# Mutating a nanobody against an HTH rpiR-type domain-containing protein

The target is an HTH rpiR-type domain-containing protein from Lachnospiraceae.

Target sequence: MLLEKLQEHKNFTAHEKDVAEYILSHLDQISELSAGELAKASYTSKATVVRLSQKLGLNGFQDLKITLTAEINQKSGSINCLQTSR

Starting nanobody, numbered sequentially along its chain: QVQLQESGGGLVQPGGSLRLSCAASGDISNALNMGWYRQAPGHQRELVAVKYSSGNTKYTESVKGRFTISRDNARKMVYLQMNSLKPEDTAVYYCNALILGPYGGGRRLFEYWGQGTQVTVSS

Here is the predicted structure of the unmutated complex.
Amino acid sequence: MLLEKLQEHKNFTAHEKDVAEYILSHLDQISELSAGELAKASYTSKATVVRLSQKLGLNGFQDLKITLTAEINQKSGSINCLQTSR
Amino acid sequence: QVQLQESGGGLVQPGGSLRLSCAASGDISNALNMGWYRQAPGHQRELVAVKYSSGNTKYTESVKGRFTISRDNARKMVYLQMNSLKPEDTAVYYCNALILGPYGGGRRLFEYWGQGTQVTVSS
């Protein structure tokens, strides 16, 4: 799962860890950021964002955003704790 | 529009302390990052410290353990406490904010800068 890989930081450089931590703490905003904007906000480079995406087995940051969104939606579709109050 | 205004710079001896303040005006409800950069003569401007909206912080290596950033969202302030100052900390310090614009197709990340405040560490 992409979320688990972002949390594990397996074989990440320090800058790749910074990008991963930023993504995890800003999940609701990532879809609105370009790779350049993510790099700027996490104080890394666009190349770092691309390399992190490649380490995750993805084809760049757009693919990361699509895959992450699908994973979040898949978990929500299983009727989780957010729906238990009904 | 957002405006940023620094204060608290000055002349201090090595080993001394200063506290920089940055007052923000305008709508900062979507500020993702607020922090500090510095620029010494003949050098590129560099990040010093940032406080994310998540509460996480990042520091450049040369200031870790000596500088502390804090953020008061209610008062629209960000602070940089600088302890154990060294001559190499001499620079103009700039407040910086990264703010995500309103919802919609034209949503953008906007960057704002203060005017800068001089910090001089010299005997």
């Amino acid at each position: 799962m992409l979320l688990e890989k972002l949390q594990e930081h397996k074989n990440f450089t320090a800058h790749e860890k910074d990008v991963a931590e930023y993504i995890l703490s800003h999940l609701d905003q990532i879809s609105e950021l370009s790779a350049g904007e993510l790099a700027k906000a996490s104080y890394t480079s666009k190349a770092t964002v691309v390399r992190l995406s490649q380490k995750l087995g993805l084809n760049g940051f757009q693919d990361l955003k699509i895959t992450l969104t699908a994973e979040i939606n898949q978990k929500s579709g299983s009727i989780n704790c957010l729906q238990t109050s009904r | 529009q957002v405006q940023l205004q620094e204060s608290g710079g000055g002349l201090v001896q090595p080993g001394g302390s200063l506290r920089l303040s940055c007052a923000a005006s305008g709508d900062i409800s979507n500020a993702l990052n607020m922090g500090w950069y510095r620029q010494a003569p003949g050098h590129q401007r560099e990040l010093v410290a940032v406080k994310y909206s998540s509460g996480n912080t990042k520091y450049t290596e040369s200031v870790k353990g000596r500088f502390t950033i804090s953020r008061d969202n209610a008062r629209k302030m960000v602070y940089l406490q600088m302890n154990s100052l060294k001559p190499e900390d001499t620079a103009v310090y700039y407040c910086n904010a990264l703010i995500l614009g309103p919802y919609g197709g034209g949503r953008r990340l906007f960057e704002y800068w203060g005017q800068g405040t001089q910090v001089t560490v010299s005997s």

All structures, and all verdicts on whether binding rises, falls or holds, are computed rather than measured.

## Trial 1: serine 53 to valine, leucine 109 to proline

The binder's Ser53, in CDR2, hydrogen-bonds to target His26. Its Leu109, in CDR3, rests against target Glu37 and makes a backbone hydrogen bond to it. Introduce both mutations and what you get is a large decline in predicted binding. No reliable pose emerges. Proline lacks an amide hydrogen and valine a hydroxyl, so both bonds may be at risk.

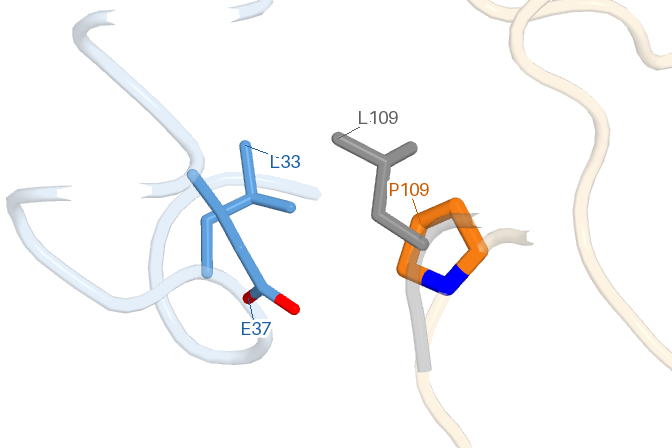
Leucine 109 to proline, overlaid on the earlier pose, with the old side chain gray, the new orange, and target Leu33 and Glu37 blue. The close-ups each come from a single predicted structure, whose polar contacts are dashed; the text counts only contacts that most of the models share.

## Trial 2: valine 50 to isoleucine, asparagine 56 to leucine, leucine 98 to isoleucine

In CDR2, Val50 lies against target Tyr43 and Asn56 grazes target Ser25. In CDR3, Leu98 meets target Lys40 and Ala41. Judged against the running best, still the starting design, the variant's predicted hold is looser. Its placement is uncertain, but the packing may depend on shape as well as hydrophobicity.

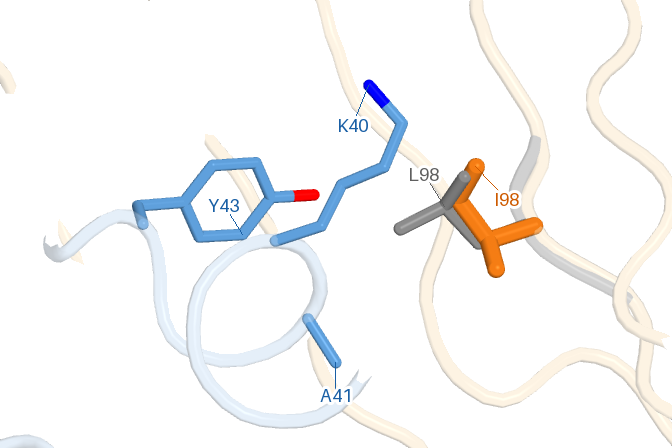
Leucine 98 to isoleucine, overlaid on the earlier pose near target Lys40, Ala41 and Tyr43.

## Trial 3: asparagine 56 to glutamate, leucine 100 to tyrosine

Asn56 brushes target Ser25, and CDR3's Leu100 brushes target Glu32 and Leu33. The variant is predicted to perform far worse than the running best. Its contacts are unresolved, though glutamate may be repelled by target Glu21, or tyrosine may be too bulky.

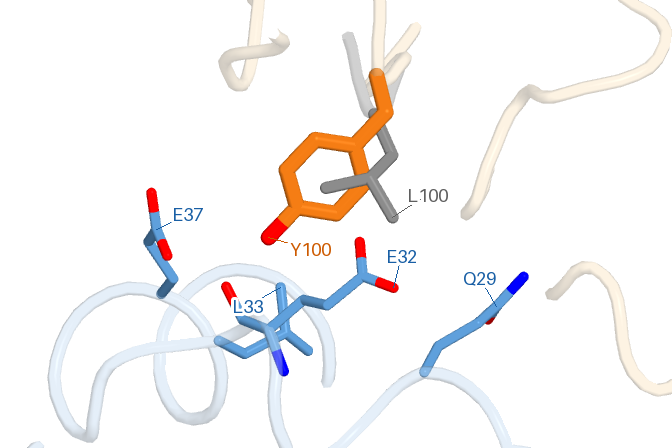
Leucine 100 to tyrosine, overlaid on the earlier pose near target Glu32 and Leu33.

## Trial 4: tyrosine 52 to proline, asparagine 56 to arginine

CDR2's Tyr52 nestles among target Tyr22, His26 and Tyr43, while Asn56 skims target Ser25. In terms of predicted binding, the pair is neither a clear gain nor a loss, and it is not kept. Pro52 only grazes target His26, but Arg56 forms a salt bridge with target Glu21, and binder Ser54 hydrogen-bonds to the backbone of target Ser25. These polar contacts may offset the lost aromatic packing.

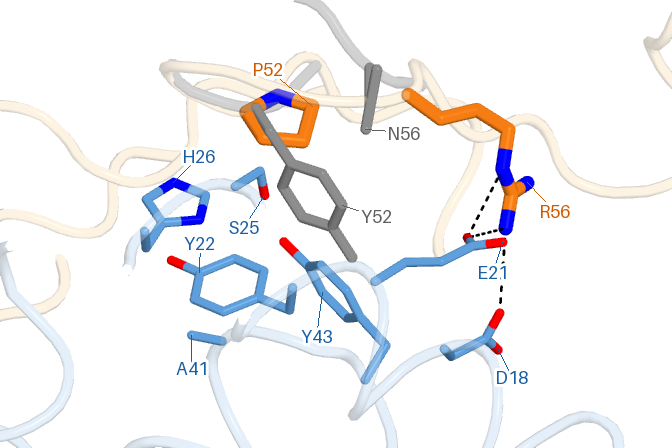
Tyrosine 52 to proline and asparagine 56 to arginine, with target Glu21, Tyr22, His26 and Tyr43.

## Trial 5: serine 53 to methionine, asparagine 56 to leucine, tyrosine 103 to phenylalanine

Ser53 hydrogen-bonds to target His26, while Asn56 and CDR3's Tyr103 lightly touch target Ser25 and Glu32, respectively. Introduce all three mutations and predicted binding improves, giving a new running best. Met53 grazes target His26 and Gln29, Leu56 leans on target Glu21, and Phe103 has no lasting contact. The added packing may outweigh the lost hydrogen bond, although no single mutation can be credited.

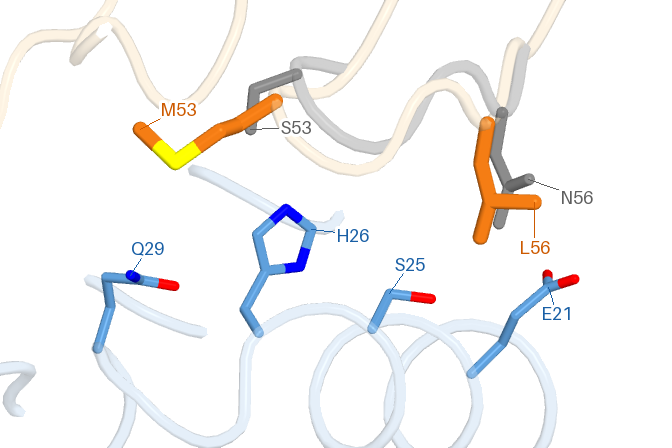
Serine 53 to methionine and asparagine 56 to leucine, with target Glu21, His26 and Gln29.

## Trial 6: methionine 53 to arginine, arginine 107 to lysine

Met53 skims target His26 and Gln29. CDR3's Arg107, initially paired with target Glu32, now has no stable partner. The variant's modelled hold is firmer, and it becomes the running best. Arg53 forms a salt bridge with target Asp28, Lys107 lies against target Glu32, and binder Leu100 settles onto target Leu33, while binder Leu56 leaves target Glu21. Both new side chains plausibly suit this acidic stretch.

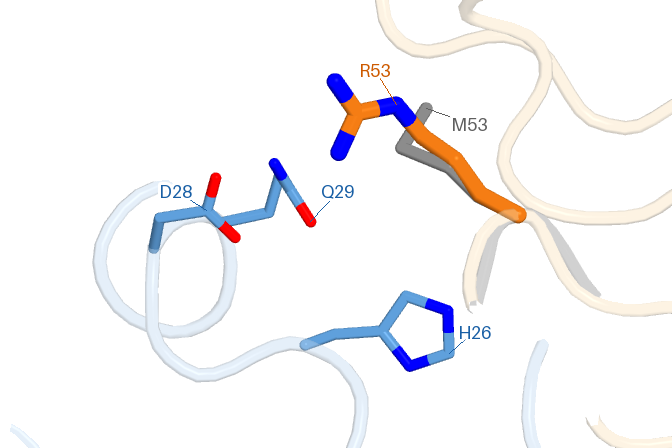
Methionine 53 to arginine, with target His26, Asp28 and Gln29.

## Trial 7: leucine 32 to isoleucine, arginine 108 to tyrosine

CDR1's Leu32 rests on target Gln29, and CDR3's Arg108 grazes target Glu37. The variant is expected to perform far worse than the running best. It finds no dependable pose, perhaps because branching changes at 32 or a positive charge disappears near the glutamate.

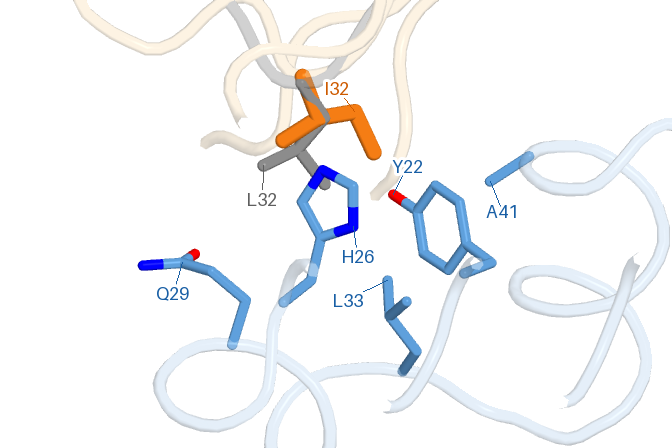
Leucine 32 to isoleucine, with target His26, Gln29 and Leu33.

## Trial 8: tyrosine 52 to arginine, lysine 58 to arginine, arginine 108 to proline

Tyr52 contacts target Tyr22, His26 and Tyr43, CDR2's Lys58 forms salt bridges with target Asp18 and Glu21, and Arg108 brushes target Glu37. In predicted binding, this is a large step backward. The contacts cannot be placed. Position 58 keeps its charge, but a charge among the rings or a constrained CDR3 could be costly.

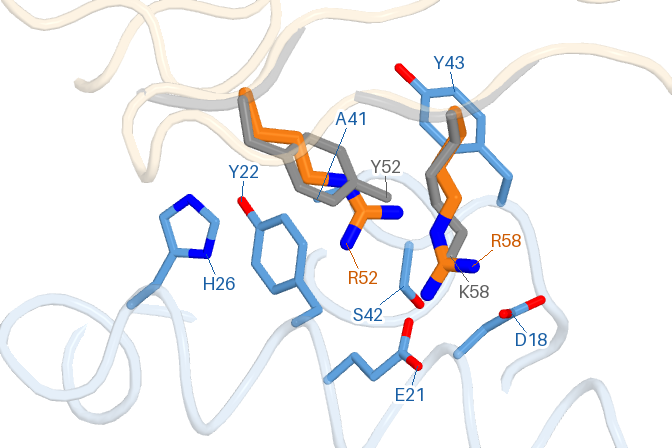
Tyrosine 52 and lysine 58 to arginine, overlaid on the earlier pose near target Asp18, Glu21 and Tyr22.

## Trial 9: leucine 56 to methionine, leucine 98 to glycine

Leu56 has no persistent contact, whereas Leu98 lies against target Lys40 and Ala41. Introduce the pair and computed binding falls sharply. No trustworthy pose remains. Glycine removes the packing side chain and may also loosen the base of CDR3.

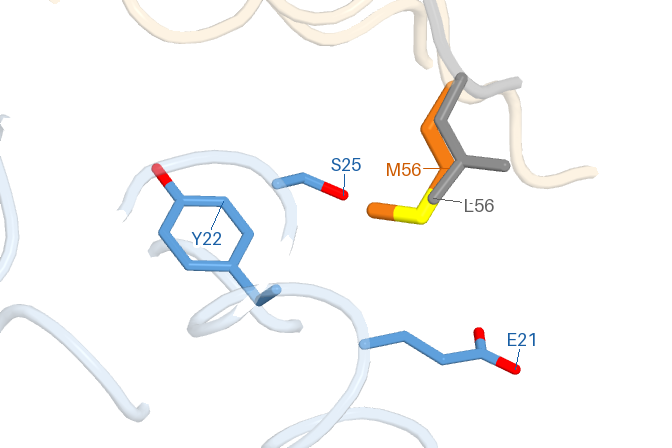
Leucine 56 to methionine, overlaid on the earlier pose near target Glu21, Tyr22 and Ser25.

## Trial 10: leucine 32 to valine, leucine 109 to arginine, glutamate 111 to tryptophan

Leu32 meets target Gln29, Leu109 engages target Glu37 and Lys40, and CDR3's Glu111 forms a salt bridge with that lysine. Judged against the running best, the predicted hold is much looser. The geometry is uncertain, but trading an acid for tryptophan and adding arginine probably disfavors an approach to the lysine.

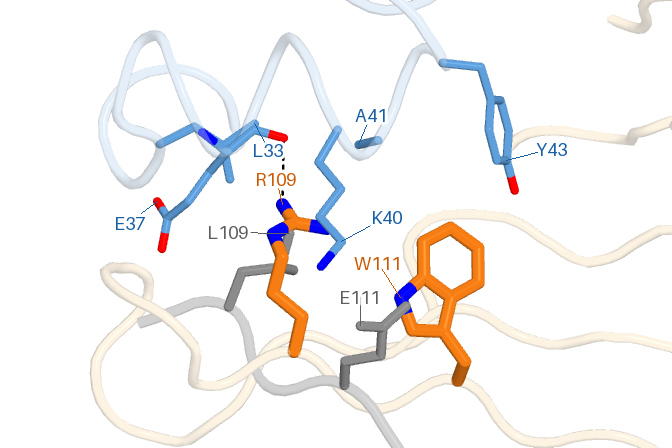
Leucine 109 to arginine and glutamate 111 to tryptophan, with target Glu37 and Lys40.

## Trial 11: leucine 98 to arginine, leucine 109 to aspartate

Both leucines touch target Lys40, with Leu98 also reaching target Ala41 and Leu109 target Glu37. The variant is modelled to perform far worse than the running best. It has no settled pose. Burying charges is likely costly, especially an aspartate beside the target's glutamate.

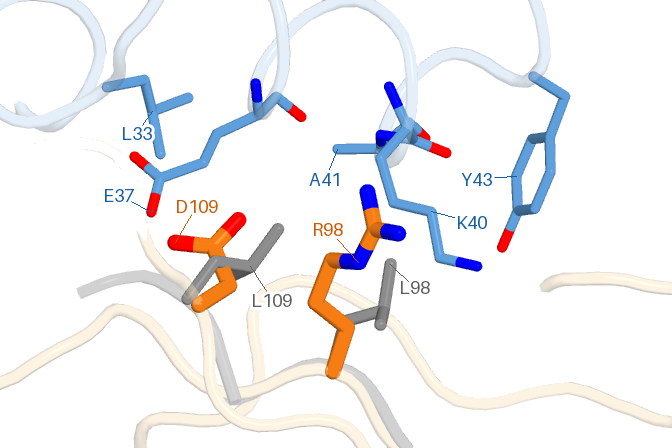
Leucine 98 to arginine and leucine 109 to aspartate, overlaid on the earlier pose near target Glu37, Lys40 and Ala41.

## Trial 12: valine 50 to threonine, arginine 53 to glutamate

Val50 sits against target Tyr43, and Arg53 pairs with target Asp28. For predicted binding, these mutations are a major setback. Without a reliable pose, both a hydroxyl in a nonpolar contact and repulsion between acids remain possible causes.

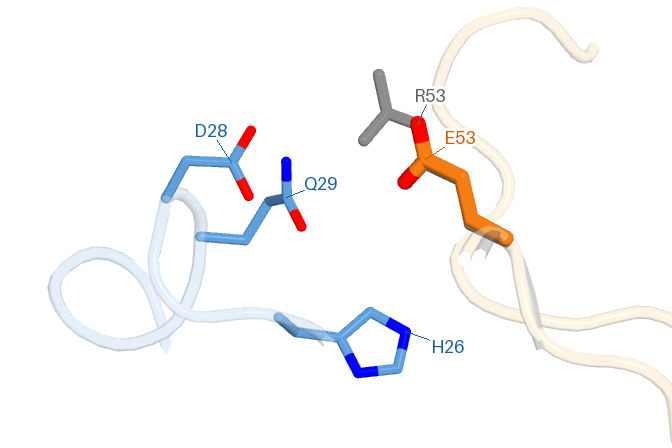
Arginine 53 to glutamate, overlaid on the earlier pose near target Asp28.

## Trial 13: tyrosine 52 to leucine, leucine 56 to methionine

Tyr52 lies among target Tyr22, His26 and Tyr43, while Leu56 lacks a regular partner. Make both changes and what you get is a steep predicted decline. No clear pose results. Lost ring packing may go uncompensated here, unlike in trial 4, though methionine could also contribute.

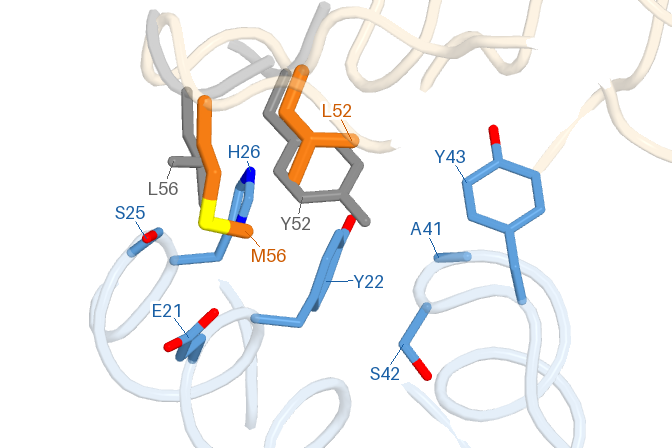
Tyrosine 52 to leucine and leucine 56 to methionine, with target Glu21, Tyr22, His26 and Tyr43.

## Trial 14: asparagine 33 to aspartate, leucine 56 to isoleucine

CDR1's Asn33 hydrogen-bonds to target Tyr43 and the backbone of target Ala41, while Leu56 remains unengaged. The variant's computed hold is far looser than the running best's. Its placement is doubtful. Aspartate lacks asparagine's donor group, which a backbone carbonyl may need.

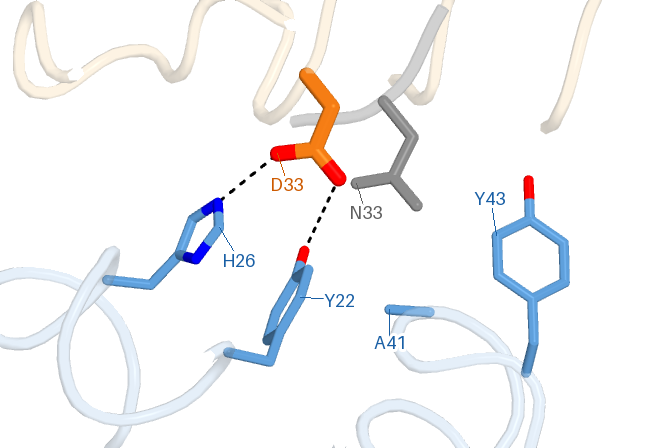
Asparagine 33 to aspartate, with target Ala41 and Tyr43.

## Trial 15: leucine 32 to lysine, arginine 108 to leucine, leucine 109 to isoleucine

Leu32 leans on target Gln29, Arg108 skims target Glu37, and Leu109 contacts target Glu37 and Lys40. The variant is predicted to fare much worse than the running best. With no credible pose, contacts cannot separate the effects of moved charge and altered branching.

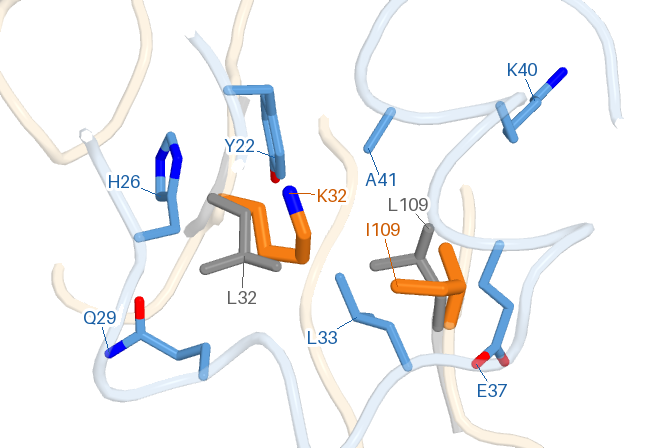
Leucine 32 to lysine and leucine 109 to isoleucine, overlaid on the earlier pose near target Gln29, Glu37 and Lys40.

## Trial 16: leucine 32 to phenylalanine, arginine 53 to leucine

Leu32 touches target Gln29, and Arg53 pairs with target Asp28. In terms of modelled binding, this is a long step backward. Phe32 spans target Gln29 and Leu33, while Leu53 only brushes target His26 and Gln29. Binder Ser54 and Glu111 gain packing against target His26 and Lys40, respectively. These gains apparently fail to repay the lost salt bridge and binder Leu100's lost contact with target Leu33.

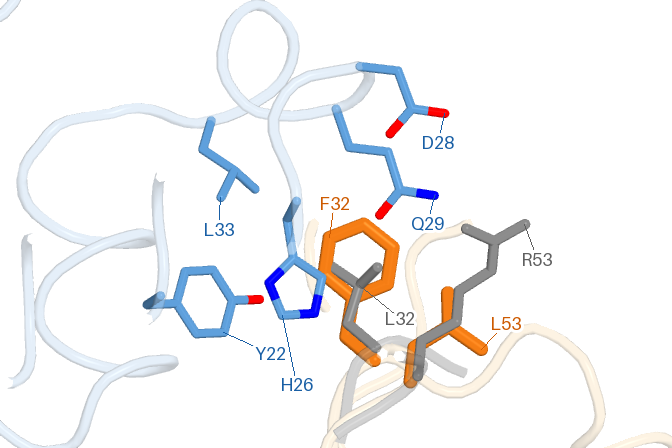
Leucine 32 to phenylalanine and arginine 53 to leucine, with target Asp28, Gln29 and Leu33.

## Trial 17: arginine 53 to methionine, serine 54 to aspartate

Arg53 bridges to target Asp28, and its CDR2 neighbor Ser54 rests on target Ser25. Introduce both mutations and what you get is improved predicted binding and a new running best. Asp54 hydrogen-bonds to target Ser25, while Met53 grazes target His26 and Gln29. Binder Leu32 gains packing and a backbone hydrogen bond with target His26, and binder Asn33 meets target Tyr22. Binder Tyr52, Leu98 and Leu100 lose packing with target Tyr43, Lys40 and Leu33, respectively. The interface seems to resettle in a way that makes the Asp28 bridge dispensable.

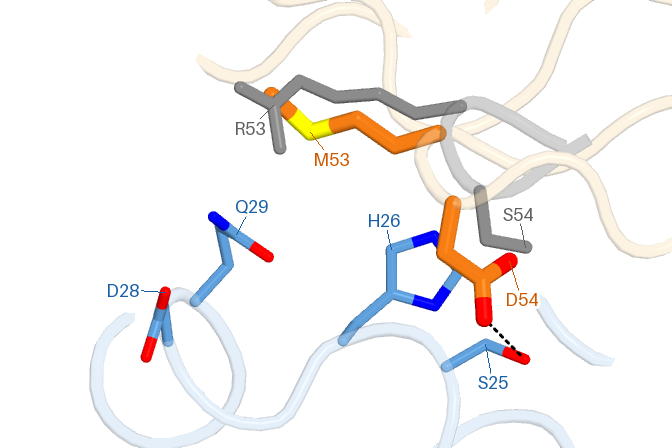
Arginine 53 to methionine and serine 54 to aspartate, with target Ser25, His26 and Asp28.

## Trial 18: tyrosine 52 to phenylalanine, methionine 53 to glutamine

Tyr52 now lies against target Tyr22, Ser25 and His26, and Met53 skims target His26 and Gln29. Judged against the running best, the expected hold is much looser. No reliable contacts show whether the missing hydroxyl or the new amide is responsible.

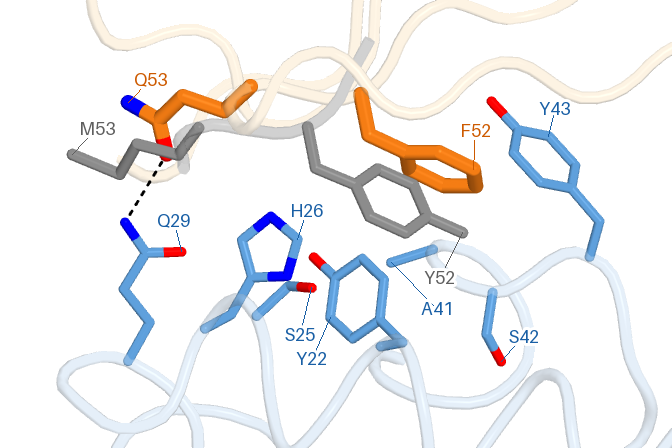
Tyrosine 52 to phenylalanine and methionine 53 to glutamine, with target Tyr22, Ser25, His26 and Gln29.

## Trial 19: asparagine 33 to alanine, leucine 98 to isoleucine

Asn33 hydrogen-bonds to target Tyr22, Tyr43 and the Ala41 backbone, and Leu98 touches that same alanine. The variant is predicted to perform far worse than the running best. Its pose is unresolved. The lost hydrogen bonds are a likely cause, although Ile98 also accompanies the decline in trial 2.

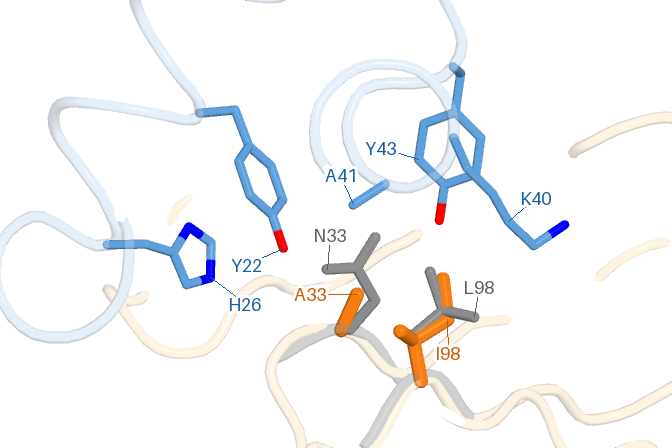
Asparagine 33 to alanine and leucine 98 to isoleucine, overlaid on the earlier pose near target Tyr22, Ala41 and Tyr43.

## The resulting design and the target's preferences

The overall best comes from trial 17 and is predicted to bind far better than the start. It carries serine 53 to methionine, serine 54 to aspartate, asparagine 56 to leucine, tyrosine 103 to phenylalanine and arginine 107 to lysine.

Final sequence: QVQLQESGGGLVQPGGSLRLSCAASGDISNALNMGWYRQAPGHQRELVAVKYMDGLTKYTESVKGRFTISRDNARKMVYLQMNSLKPEDTAVYYCNALILGPFGGGKRLFEYWGQGTQVTVSS

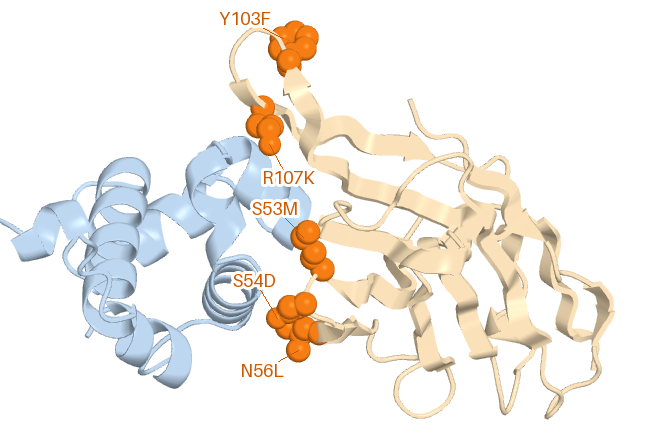
The final complex, with the target pale blue, the binder pale orange and side chains that differ from the start as orange spheres.

The predictions favor a binder with Asn33 hydrogen-bonding to target Tyr22, Tyr43 and Ala41, and Tyr52 lying against target Tyr22, Ser25 and His26. Aliphatic side chains surround them: Leu47 and Val50 on target Tyr43, Leu32 on target His26, Gln29 and Leu33, Leu98 on target Ala41, and Leu109 on target Glu37. Lys58 pairs with target Asp18 and Glu21, and Glu111 with target Lys40, while Leu100 and Lys107 rest on target Glu32. Position 53 depends on context, with methionine favored alongside an Asp54 that bonds to target Ser25.

Because every trial combines mutations, the cautions are tentative. The predictions disfavor removing the amide at binder position 33, placing acids at 53 or 56, putting proline at 108 or 109, and changing the shape or charge of leucines 32, 98 and 109.